The target was a class I SAM-dependent methyltransferase from Caballeronia, possibly a single domain of it. Its site comprised a β-strand available for backbone pairing, flanked by helices and loops.

Target sequence: MSWTAGYNNSVAYTTGFYQEQSPTYLNACLVMQRVAPPSIEKFTYCELGFGQGLTSLILAATHPQGDFYACDFNPVHVLAAASIRDEAKLSNLTLPENSFGELAQGKVELPMFDYITMHGIISWISDETRAQIVQFLKRYLKPGGVVQVSYNAMPGLAQVLPLRRSRRGYA

Starting minibinder, 71 residues: MRKRDPDEPREETHVIVRRPDGGVDYLIVDDDDVPDDAMEQLLAALEEPAQPSGGEGVRNLNEINRERRRR

Predicted starting complex, target first:
Amino acid sequence: MSWTAGYNNSVAYTTGFYQEQSPTYLNACLVMQRVAPPSIEKFTYCELGFGQGLTSLILAATHPQGDFYACDFNPVHVLAAASIRDEAKLSNLTLPENSFGELAQGKVELPMFDYITMHGIISWISDETRAQIVQFLKRYLKPGGVVQVSYNAMPGLAQVLPLRRSRRGYA
Amino acid sequence: MRKRDPDEPREETHVIVRRPDGGVDYLIVDDDDVPDDAMEQLLAALEEPAQPSGGEGVRNLNEINRERRRR
């Protein structure tokens, strides 16, 4: 059972575009750490938990050389994003309609990915979904591939509930 | 952007690389926070199948670069 304090934040997490999910940003981070990043001349990319899909839609539109995939846990999000993709005539964004469990189990043919990103989901998902994400990463992340994980941390919220991060919660 | 609005939510970003030798590198972009349980499980799972010869399986790039600057 998810704890209720996170619902307001979960609605906000996936409604925008986040440059931290972009190949250019991620590659810059790695180069500054003297780590060889994937090539941006041609790459495969998967977003997990895309919500409204704005990040993947914009990235696919601005990176025609990229082969983009986006997966979400809510089939309503998949249908809505597919409508926008089709209206925009994007040919380089695949939105699987399969359940994430099916994807994690390898029941769908997907390529190996250079980038797998997730914004705002890791703190709100069940233990089962987190295990499925691990399965997905082990199955589909290329050697040399990059995973990005980000989440919101409100400065004052952590101080108000200091034990929340280390506990299972109430509900 | 030289200044940050103090009321803006802070985002913490981890960047993880699966090394070709089977190990894992990670970077905490925004600050020095220790990975929480979910992130620790993810890092351990990505390291798995082959043990890298003579090296750590999981490396913290923040710490490596901090040590490099001290030299």
């Amino acid at each position: 059972m998810s704890w209720t304090a996170g619902y307001n934040n979960s609605v906000a997490y996936t409604t925008g575009f986040y440059q931290e999910q972009s190949p250019t940003y991620l590659n810059a981070c790695l180069v500054m750490q003297r780590v060889a990043p994937p090539s941006i001349e041609k790459f495969t990319y998967c977003e997990l938990g895309f919500g409204q899909g704005l990040t993947s839609l914009i990235l696919a539109a601005t990176h025609p050389q990229g082969d983009f995939y986006a997966c979400d846990f809510n089939p309503v999000h998949v249908l809505a994003a597919a409508s926008i993709r089709d209206e925009a005539k994007l040919s380089n964004l695949t939105l699987p309609e399969n359940s994430f469990g099916e994807l994690a189990q390898g029941k769908v043919e997907l390529p190996m990915f250079d980038y797998i990103t997730m914004h705002g989901i890791i703190s709100w998902i069940s233990d089962e979904t987190r295990a499925q994400i691990v399965q997905f990463l082990k199955r589909y992340l290329k050697p040399g591939g990059v995973v990005q994980v980000s989440y919101n941390a409100m400065p004052g919220l952590a101080q108000v509930l200091p034990l929340r991060r280390s506990r299972r919660g109430y509900a | 952007m030289r200044k940050r609005d103090p009321d803006e939510p802070r985002e913490e970003t981890h960047v993880i690389v699966r090394r070709p030798d089977g190990g894992v590198d990670y970077l905490i972009v925004d600050d020095d926070d220790v990975p929480d349980d979910a992130m620790e499980q993810l890092l351990a799972a990505l390291e798995e199948p082959a043990q890298p010869s003579g090296g750590e399986g999981v490396r913290n790039l923040n710490e490596i670069n901090r040590e490099r600057r001290r030299r």

All structures were computed rather than measured, and every binding verdict was a prediction drawn from a modelled interface. Each step applied swaps to the incumbent, the best binder so far.

## Step 1

In p.Thr13Phe/p.Asp25Leu, the threonine on the binder's first strand had touched target Ser150; the second-strand aspartate had no steady partner. The pair was a large predicted loss for binding. No reliable pose emerged. Phenylalanine may have crowded the strand interface, but neither swap was tested alone.

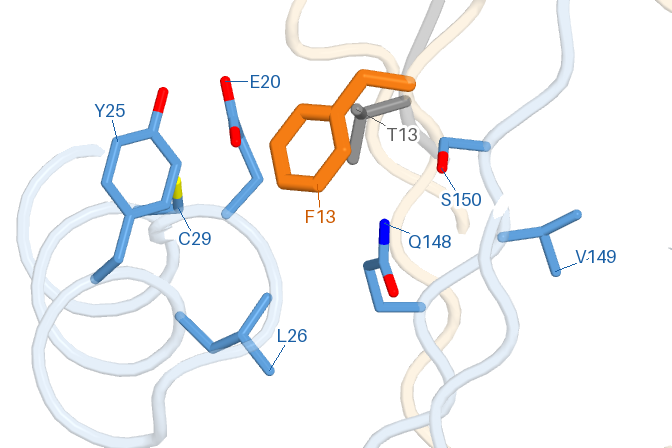
Binder p.Thr13Phe near target Leu26, Gln148 and Ser150, with the old side chain gray, the new orange and target residues blue. The close-ups each come from a single predicted structure, whose polar contacts are dashed; a bond that most other predictions lack is treated as absent in the text.

## Step 2

The swap p.Val17Ile enlarged a first-strand valine that rested against target Leu30. The predicted call was little change in binding, and the incumbent stayed. Isoleucine kept that contact and reached target Gly144, but elsewhere binder Glu48 lost its salt bridge to target Lys138.

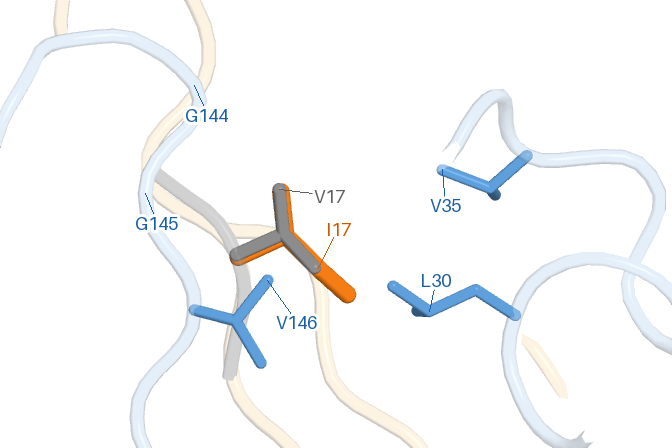
Binder p.Val17Ile near target Leu30, Val35 and Gly144.

## Step 3

With p.Thr13Gln, the threonine beside target Ser150 became a longer polar residue. Set against the incumbent, the variant was a roughly equivalent predicted binder and was not kept. Glutamine touched target Glu20, Gln148 and Ser150, suggesting room for a flexible side chain but little reward for it.

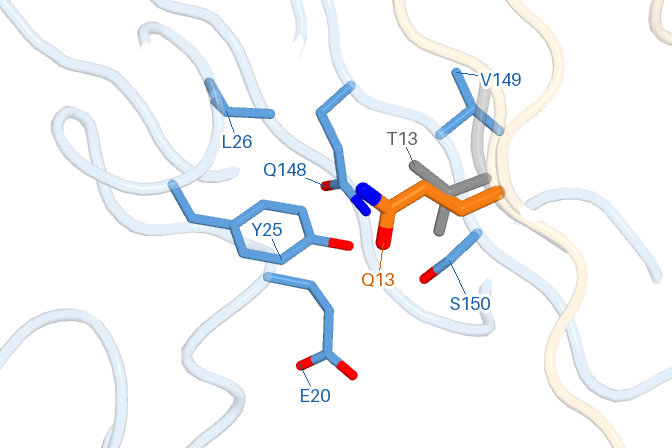
Binder p.Thr13Gln near target Glu20, Gln148 and Ser150.

## Step 4

Before p.Ile16Glu/p.Leu27Glu/p.Glu48Met, the isoleucine had paired its backbone with target Val147, the second-strand leucine had covered target Cys29 and Gln33, and the first-helix glutamate had bridged to target Lys138. By the model's reckoning, the variant was a far weaker binder. It could not be placed confidently. Charges facing largely nonpolar surfaces were a plausible cause, since burying a carboxylate strips away its water.

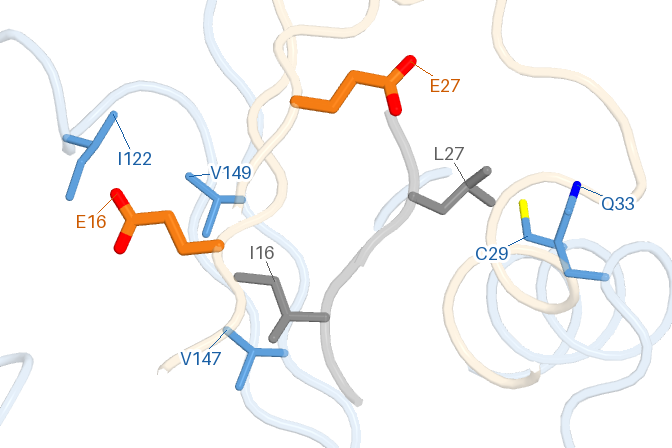
Binder p.Ile16Glu/p.Leu27Glu, laid onto the earlier pose, near target Cys29, Gln33 and Val147.

## Step 5

The swap p.His14Phe replaced a first-strand histidine that paired with the backbone of target Val149 and leaned on target Tyr151. The computed binding verdict was favorable, and the variant became the incumbent. Phenylalanine kept both interactions, so the contacts did not explain the gain; a less polar ring may have been easier to bury.

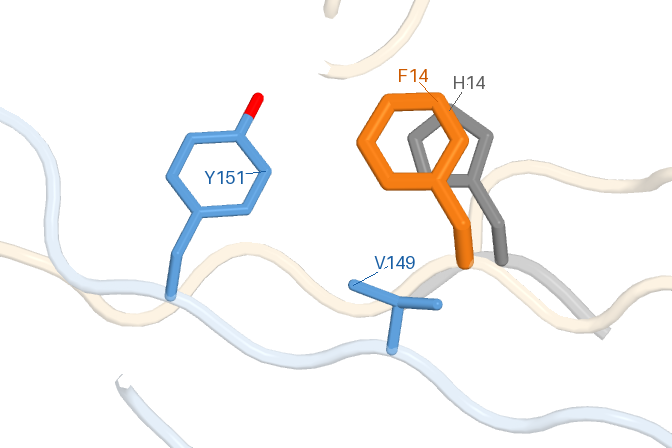
Binder p.His14Phe near target Val149 and Tyr151.

## Step 6

In p.Arg68Phe, the outgoing second-helix arginine had sat near the like charge of target Arg34. The swap was a large predicted loss for binding. Phenylalanine found no steady partner, the pose shifted, and binder Leu61 left target Gln33. Arginine may have helped position this helix despite the apparent repulsion.

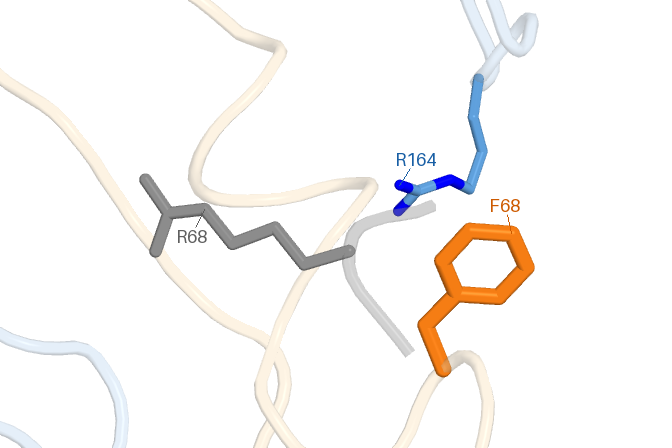
Binder p.Arg68Phe near target Arg164, with the old binder laid onto the new pose.

## Step 7

The swaps p.Leu46His/p.Leu61Phe/p.Asn65Leu spanned both binder helices. Binder Leu46 had touched target Leu137, while binder Leu61 and Asn65 had met target Gln33 through packing and hydrogen bonds, respectively. The predicted call was sharply reduced binding. No dependable pose remained; lost hydrogen bonds, added bulk or polarity at a nonpolar contact could each have contributed.

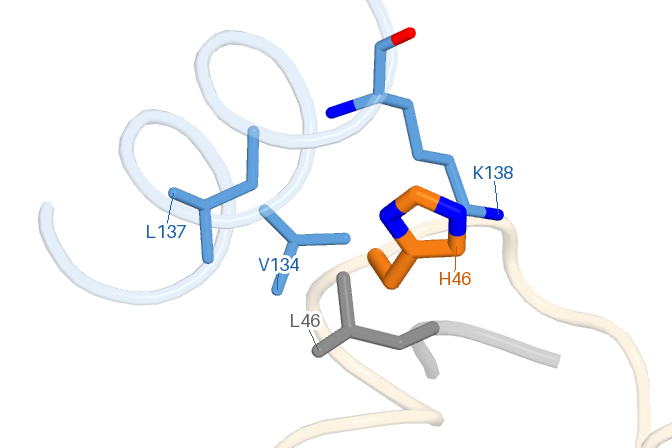
Binder p.Leu46His, laid onto the earlier pose, near target Val134, Leu137 and Lys138.

## Step 8

In p.Arg19Leu/p.Met39Thr, the first-strand arginine had lacked a steady partner, and the first-helix methionine had reached target Val149. Set against the incumbent, the variant was predicted to bind far more weakly. Its placement was uncertain. Threonine, short and poorly suited to helices, may have disturbed packing, though its effect was not isolated.

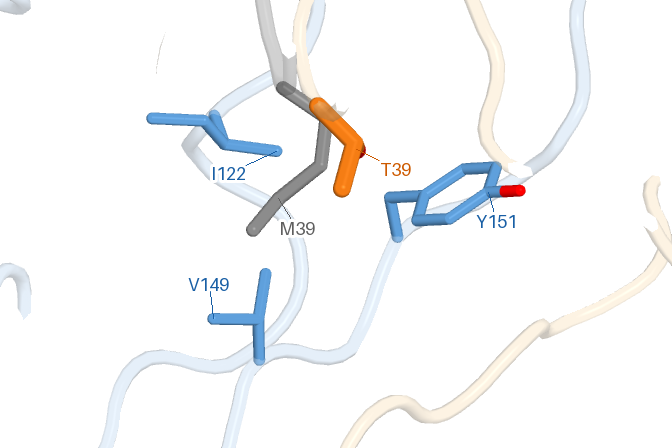
Binder p.Met39Thr near target Ile122, Val149 and Tyr151.

## Step 9

Before p.Glu11Gly/p.Asp31Glu, the first-strand glutamate had touched and hydrogen-bonded to target His119, close to the like charge of target Glu20; the loop aspartate had no steady contact. By the model's reckoning, the variant bound far more weakly than the incumbent. No trustworthy pose resulted, possibly because glycine loosened the pairing strand.

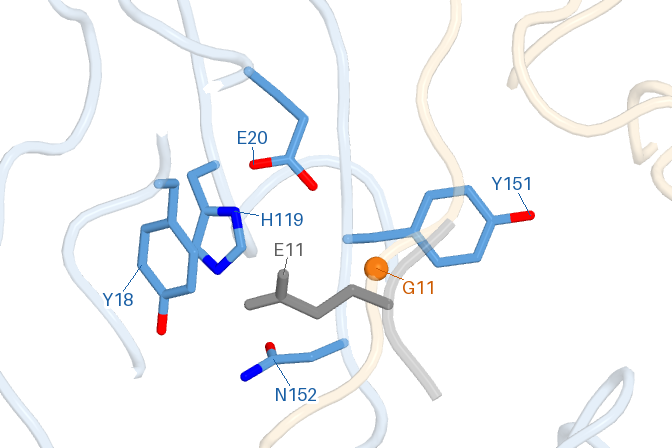
Binder p.Glu11Gly near target Glu20, His119 and Asn152.

## Step 10

In p.Ile16Ala/p.Ala38Tyr, the isoleucine had paired with and packed against target Val147, while the first-helix alanine had grazed target Ile122 and Arg130. The computed binding verdict was unfavorable. Alanine at binder position 16 kept only the backbone bond. Tyrosine engaged target Ile122, Arg130 and Val134, but the pose shifted and binder Asn65 lost a hydrogen bond to target Gln33. The new packing apparently did not repay these losses.

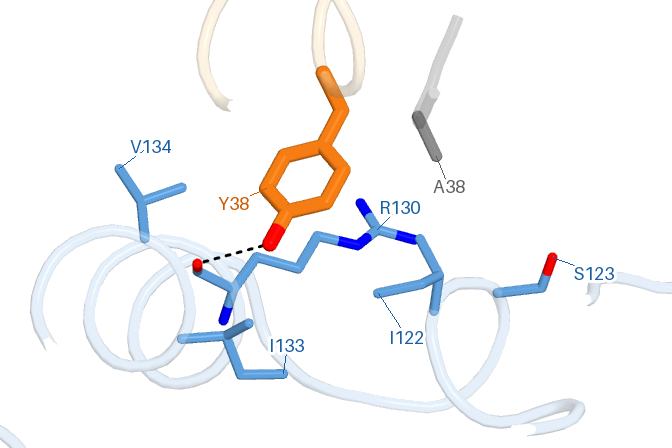
Binder p.Ala38Tyr near target Ile122, Arg130 and Val134.

## Step 11

The swaps p.Glu11Ile/p.Glu12Ile replaced adjacent strand glutamates, the first against target His119 and near target Glu20, the second paired with and touching target Tyr151. The pair was a predicted gain for binding and was carried forward. Binder Ile11 still touched target His119, and binder Ile12 added target Ala153 to its existing contacts. Relief of charge repulsion and isoleucine's preference for strands may both have helped.

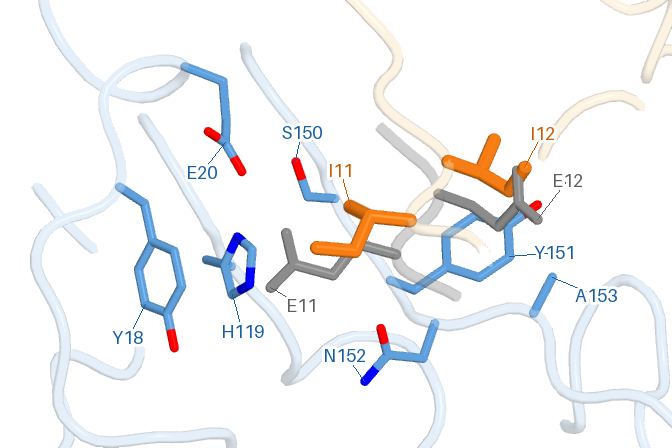
Binder p.Glu11Ile/p.Glu12Ile near target Glu20, His119, Tyr151 and Ala153.

## Step 12

Before p.Leu27Tyr/p.Asp37Asn/p.Glu47Phe, the leucine had covered target Cys29 and Gln33; on the first helix, the aspartate had touched target Tyr170, and the glutamate target Val134 and Lys138. The predicted call was reduced binding. In a shifted pose, tyrosine met target Gln33 and Val35, while both helix positions lost steady contact. Either an oversized ring or those lost contacts could have been responsible.

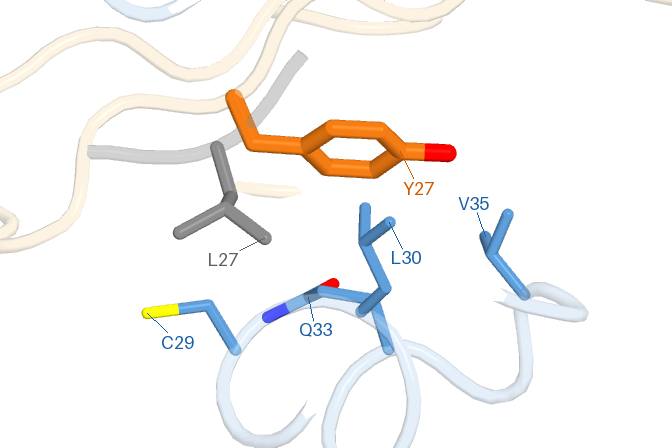
Binder p.Leu27Tyr near target Cys29, Gln33 and Val35.

## Step 13

In p.Glu8Trp/p.Val34Arg/p.Glu40Ser, the two loop residues had brushed target Pro155 and Tyr151, respectively, and binder Glu40 had hydrogen-bonded to target Ser166. Set against the incumbent, the variant was about equivalent in predicted binding and was not kept. None of the new residues held a steady contact, suggesting these positions were peripheral.

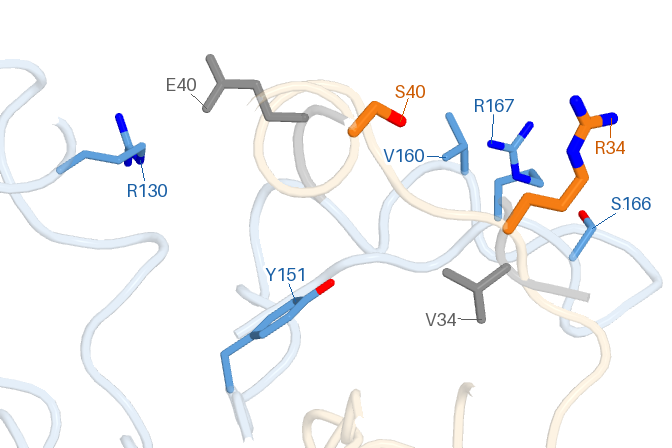
Binder p.Val34Arg/p.Glu40Ser near target Tyr151 and Ser166.

## Step 14

Before p.Arg10Tyr/p.Pro49Leu/p.Gln51Asp, the arginine had offered only backbone pairing with target Ala153; the first-helix proline and loop glutamine had no steady partners. The computed binding verdict was favorable, and all three swaps were kept. Tyrosine retained the pairing and lay across target Ala153, Met154 and Pro155. Leucine reached target Leu137 and Lys138, while aspartate stayed free. Added nonpolar burial at either patch probably helped.

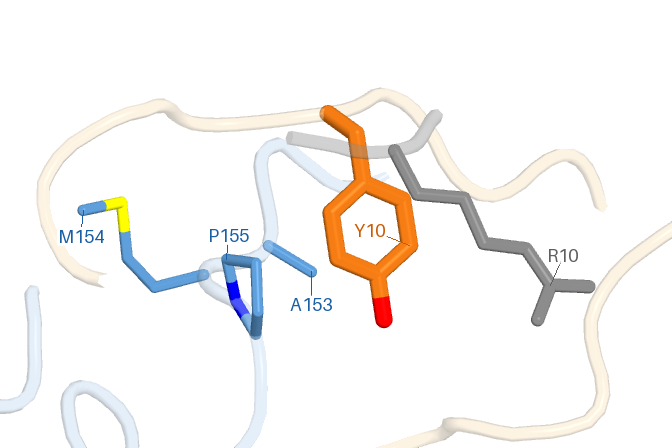
Binder p.Arg10Tyr near target Ala153, Met154 and Pro155.

## Step 15

The swaps p.Tyr10Thr/p.Leu61Asn replaced the ring covering target Ala153 to Pro155 and the second-helix leucine against target Gln33 and Val35. The pair was a large predicted loss for binding. Threonine kept only the backbone bond, and asparagine scarcely reached the leucine's partners. Lost packing was the likely cause, although each swap's share was unknown.

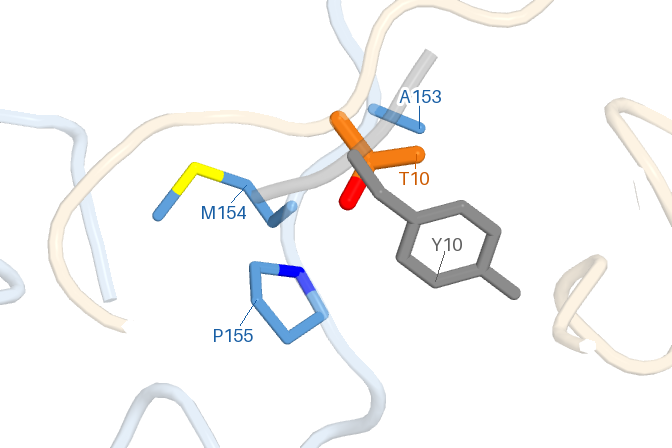
Binder p.Tyr10Thr near target Ala153, Met154 and Pro155.

## Step 16

In p.Ile12Leu/p.Gln41Phe/p.Arg68Phe, the isoleucine had touched target Tyr151 and Ala153, the first-helix glutamine had grazed target Arg130, and the arginine had rested against target Arg34. The predicted call was reduced binding. Leucine kept only backbone pairing. Binder Phe41 contacted target Ile122, Ile133, Val134 and Val149, and binder Phe68 met target Arg34, but binder Val15 left target Leu26, Cys29 and Leu30. Bulk on one side of the strand may have cost packing on the other, and p.Arg68Phe had already fared badly alone.

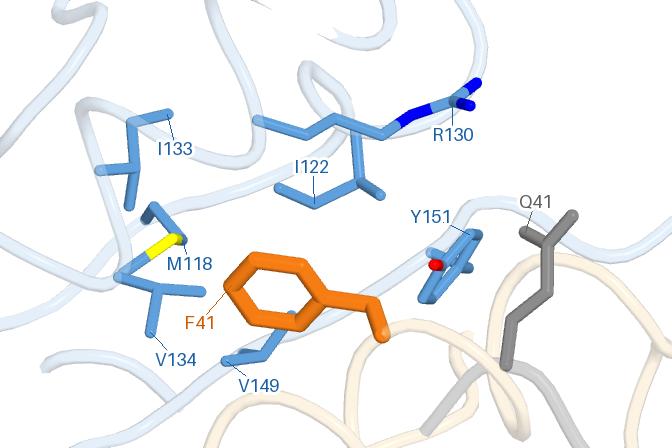
Binder p.Gln41Phe near target Ile122, Ile133, Val134 and Val149.

## Step 17

Before p.Arg4Leu/p.Ile12Met, the loop arginine had brushed target Pro155, and the isoleucine had lain against target Tyr151 and Ala153. By the model's reckoning, the variant bound about as well as the incumbent, which stayed. Leucine had no steady contact and methionine kept only backbone pairing, suggesting that side-chain packing at binder position 12 was dispensable.

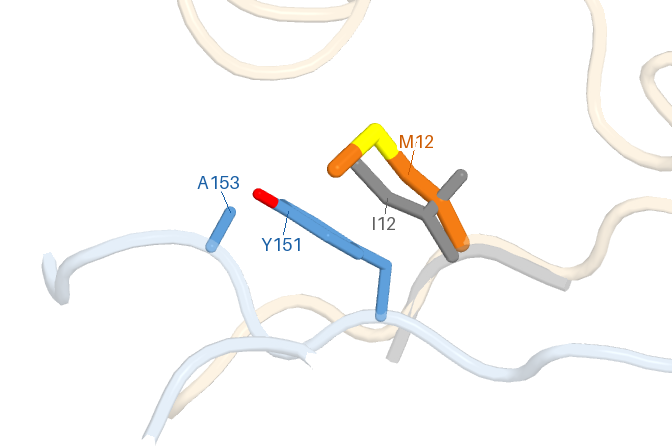
Binder p.Ile12Met near target Tyr151 and Ala153.

## Final design and target preferences

The best design came from step 14 and carried p.Arg10Tyr/p.Glu11Ile/p.Glu12Ile/p.His14Phe/p.Pro49Leu/p.Gln51Asp. It was predicted to bind far better than the start, with a confidently modelled interface.

Final sequence: MRKRDPDEPYIITFVIVRRPDGGVDYLIVDDDDVPDDAMEQLLAALEELADPSGGEGVRNLNEINRERRRR

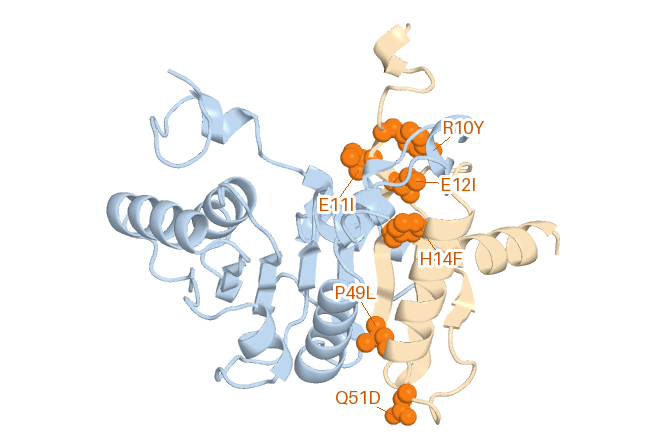
The final complex, with the target pale blue, the binder pale orange and side chains differing from the start as orange spheres.

The predictions favored a largely nonpolar binder strand whose positions 10, 12, 14, 16 and 18 paired with the target backbone from Ala153 to Gly144. Along it, they favored tyrosine at 10, isoleucines at 11 and 12 (methionine was tolerated at 12) and phenylalanine at 14, the only gain isolated to one swap. Branched nonpolar residues remained at 15 to 17, and arginine at 18.

Around that strand, the preferred binder used Leu49 against target Leu137 and Lys138, Leu27 against target Cys29 and Gln33, and Leu61 against target Gln33 and Val35. It also retained Asn65 beside target Gln33 and Arg68 beside target Arg34.

The predictions disfavored phenylalanine at binder position 68. Less certainly, because the swaps came in groups, they argued against glycine at 11, charge at 16 and 27, small polar residues at 10, 39 and 61, and aromatic bulk at 13, 27, 38 and 41, even where it created new contacts.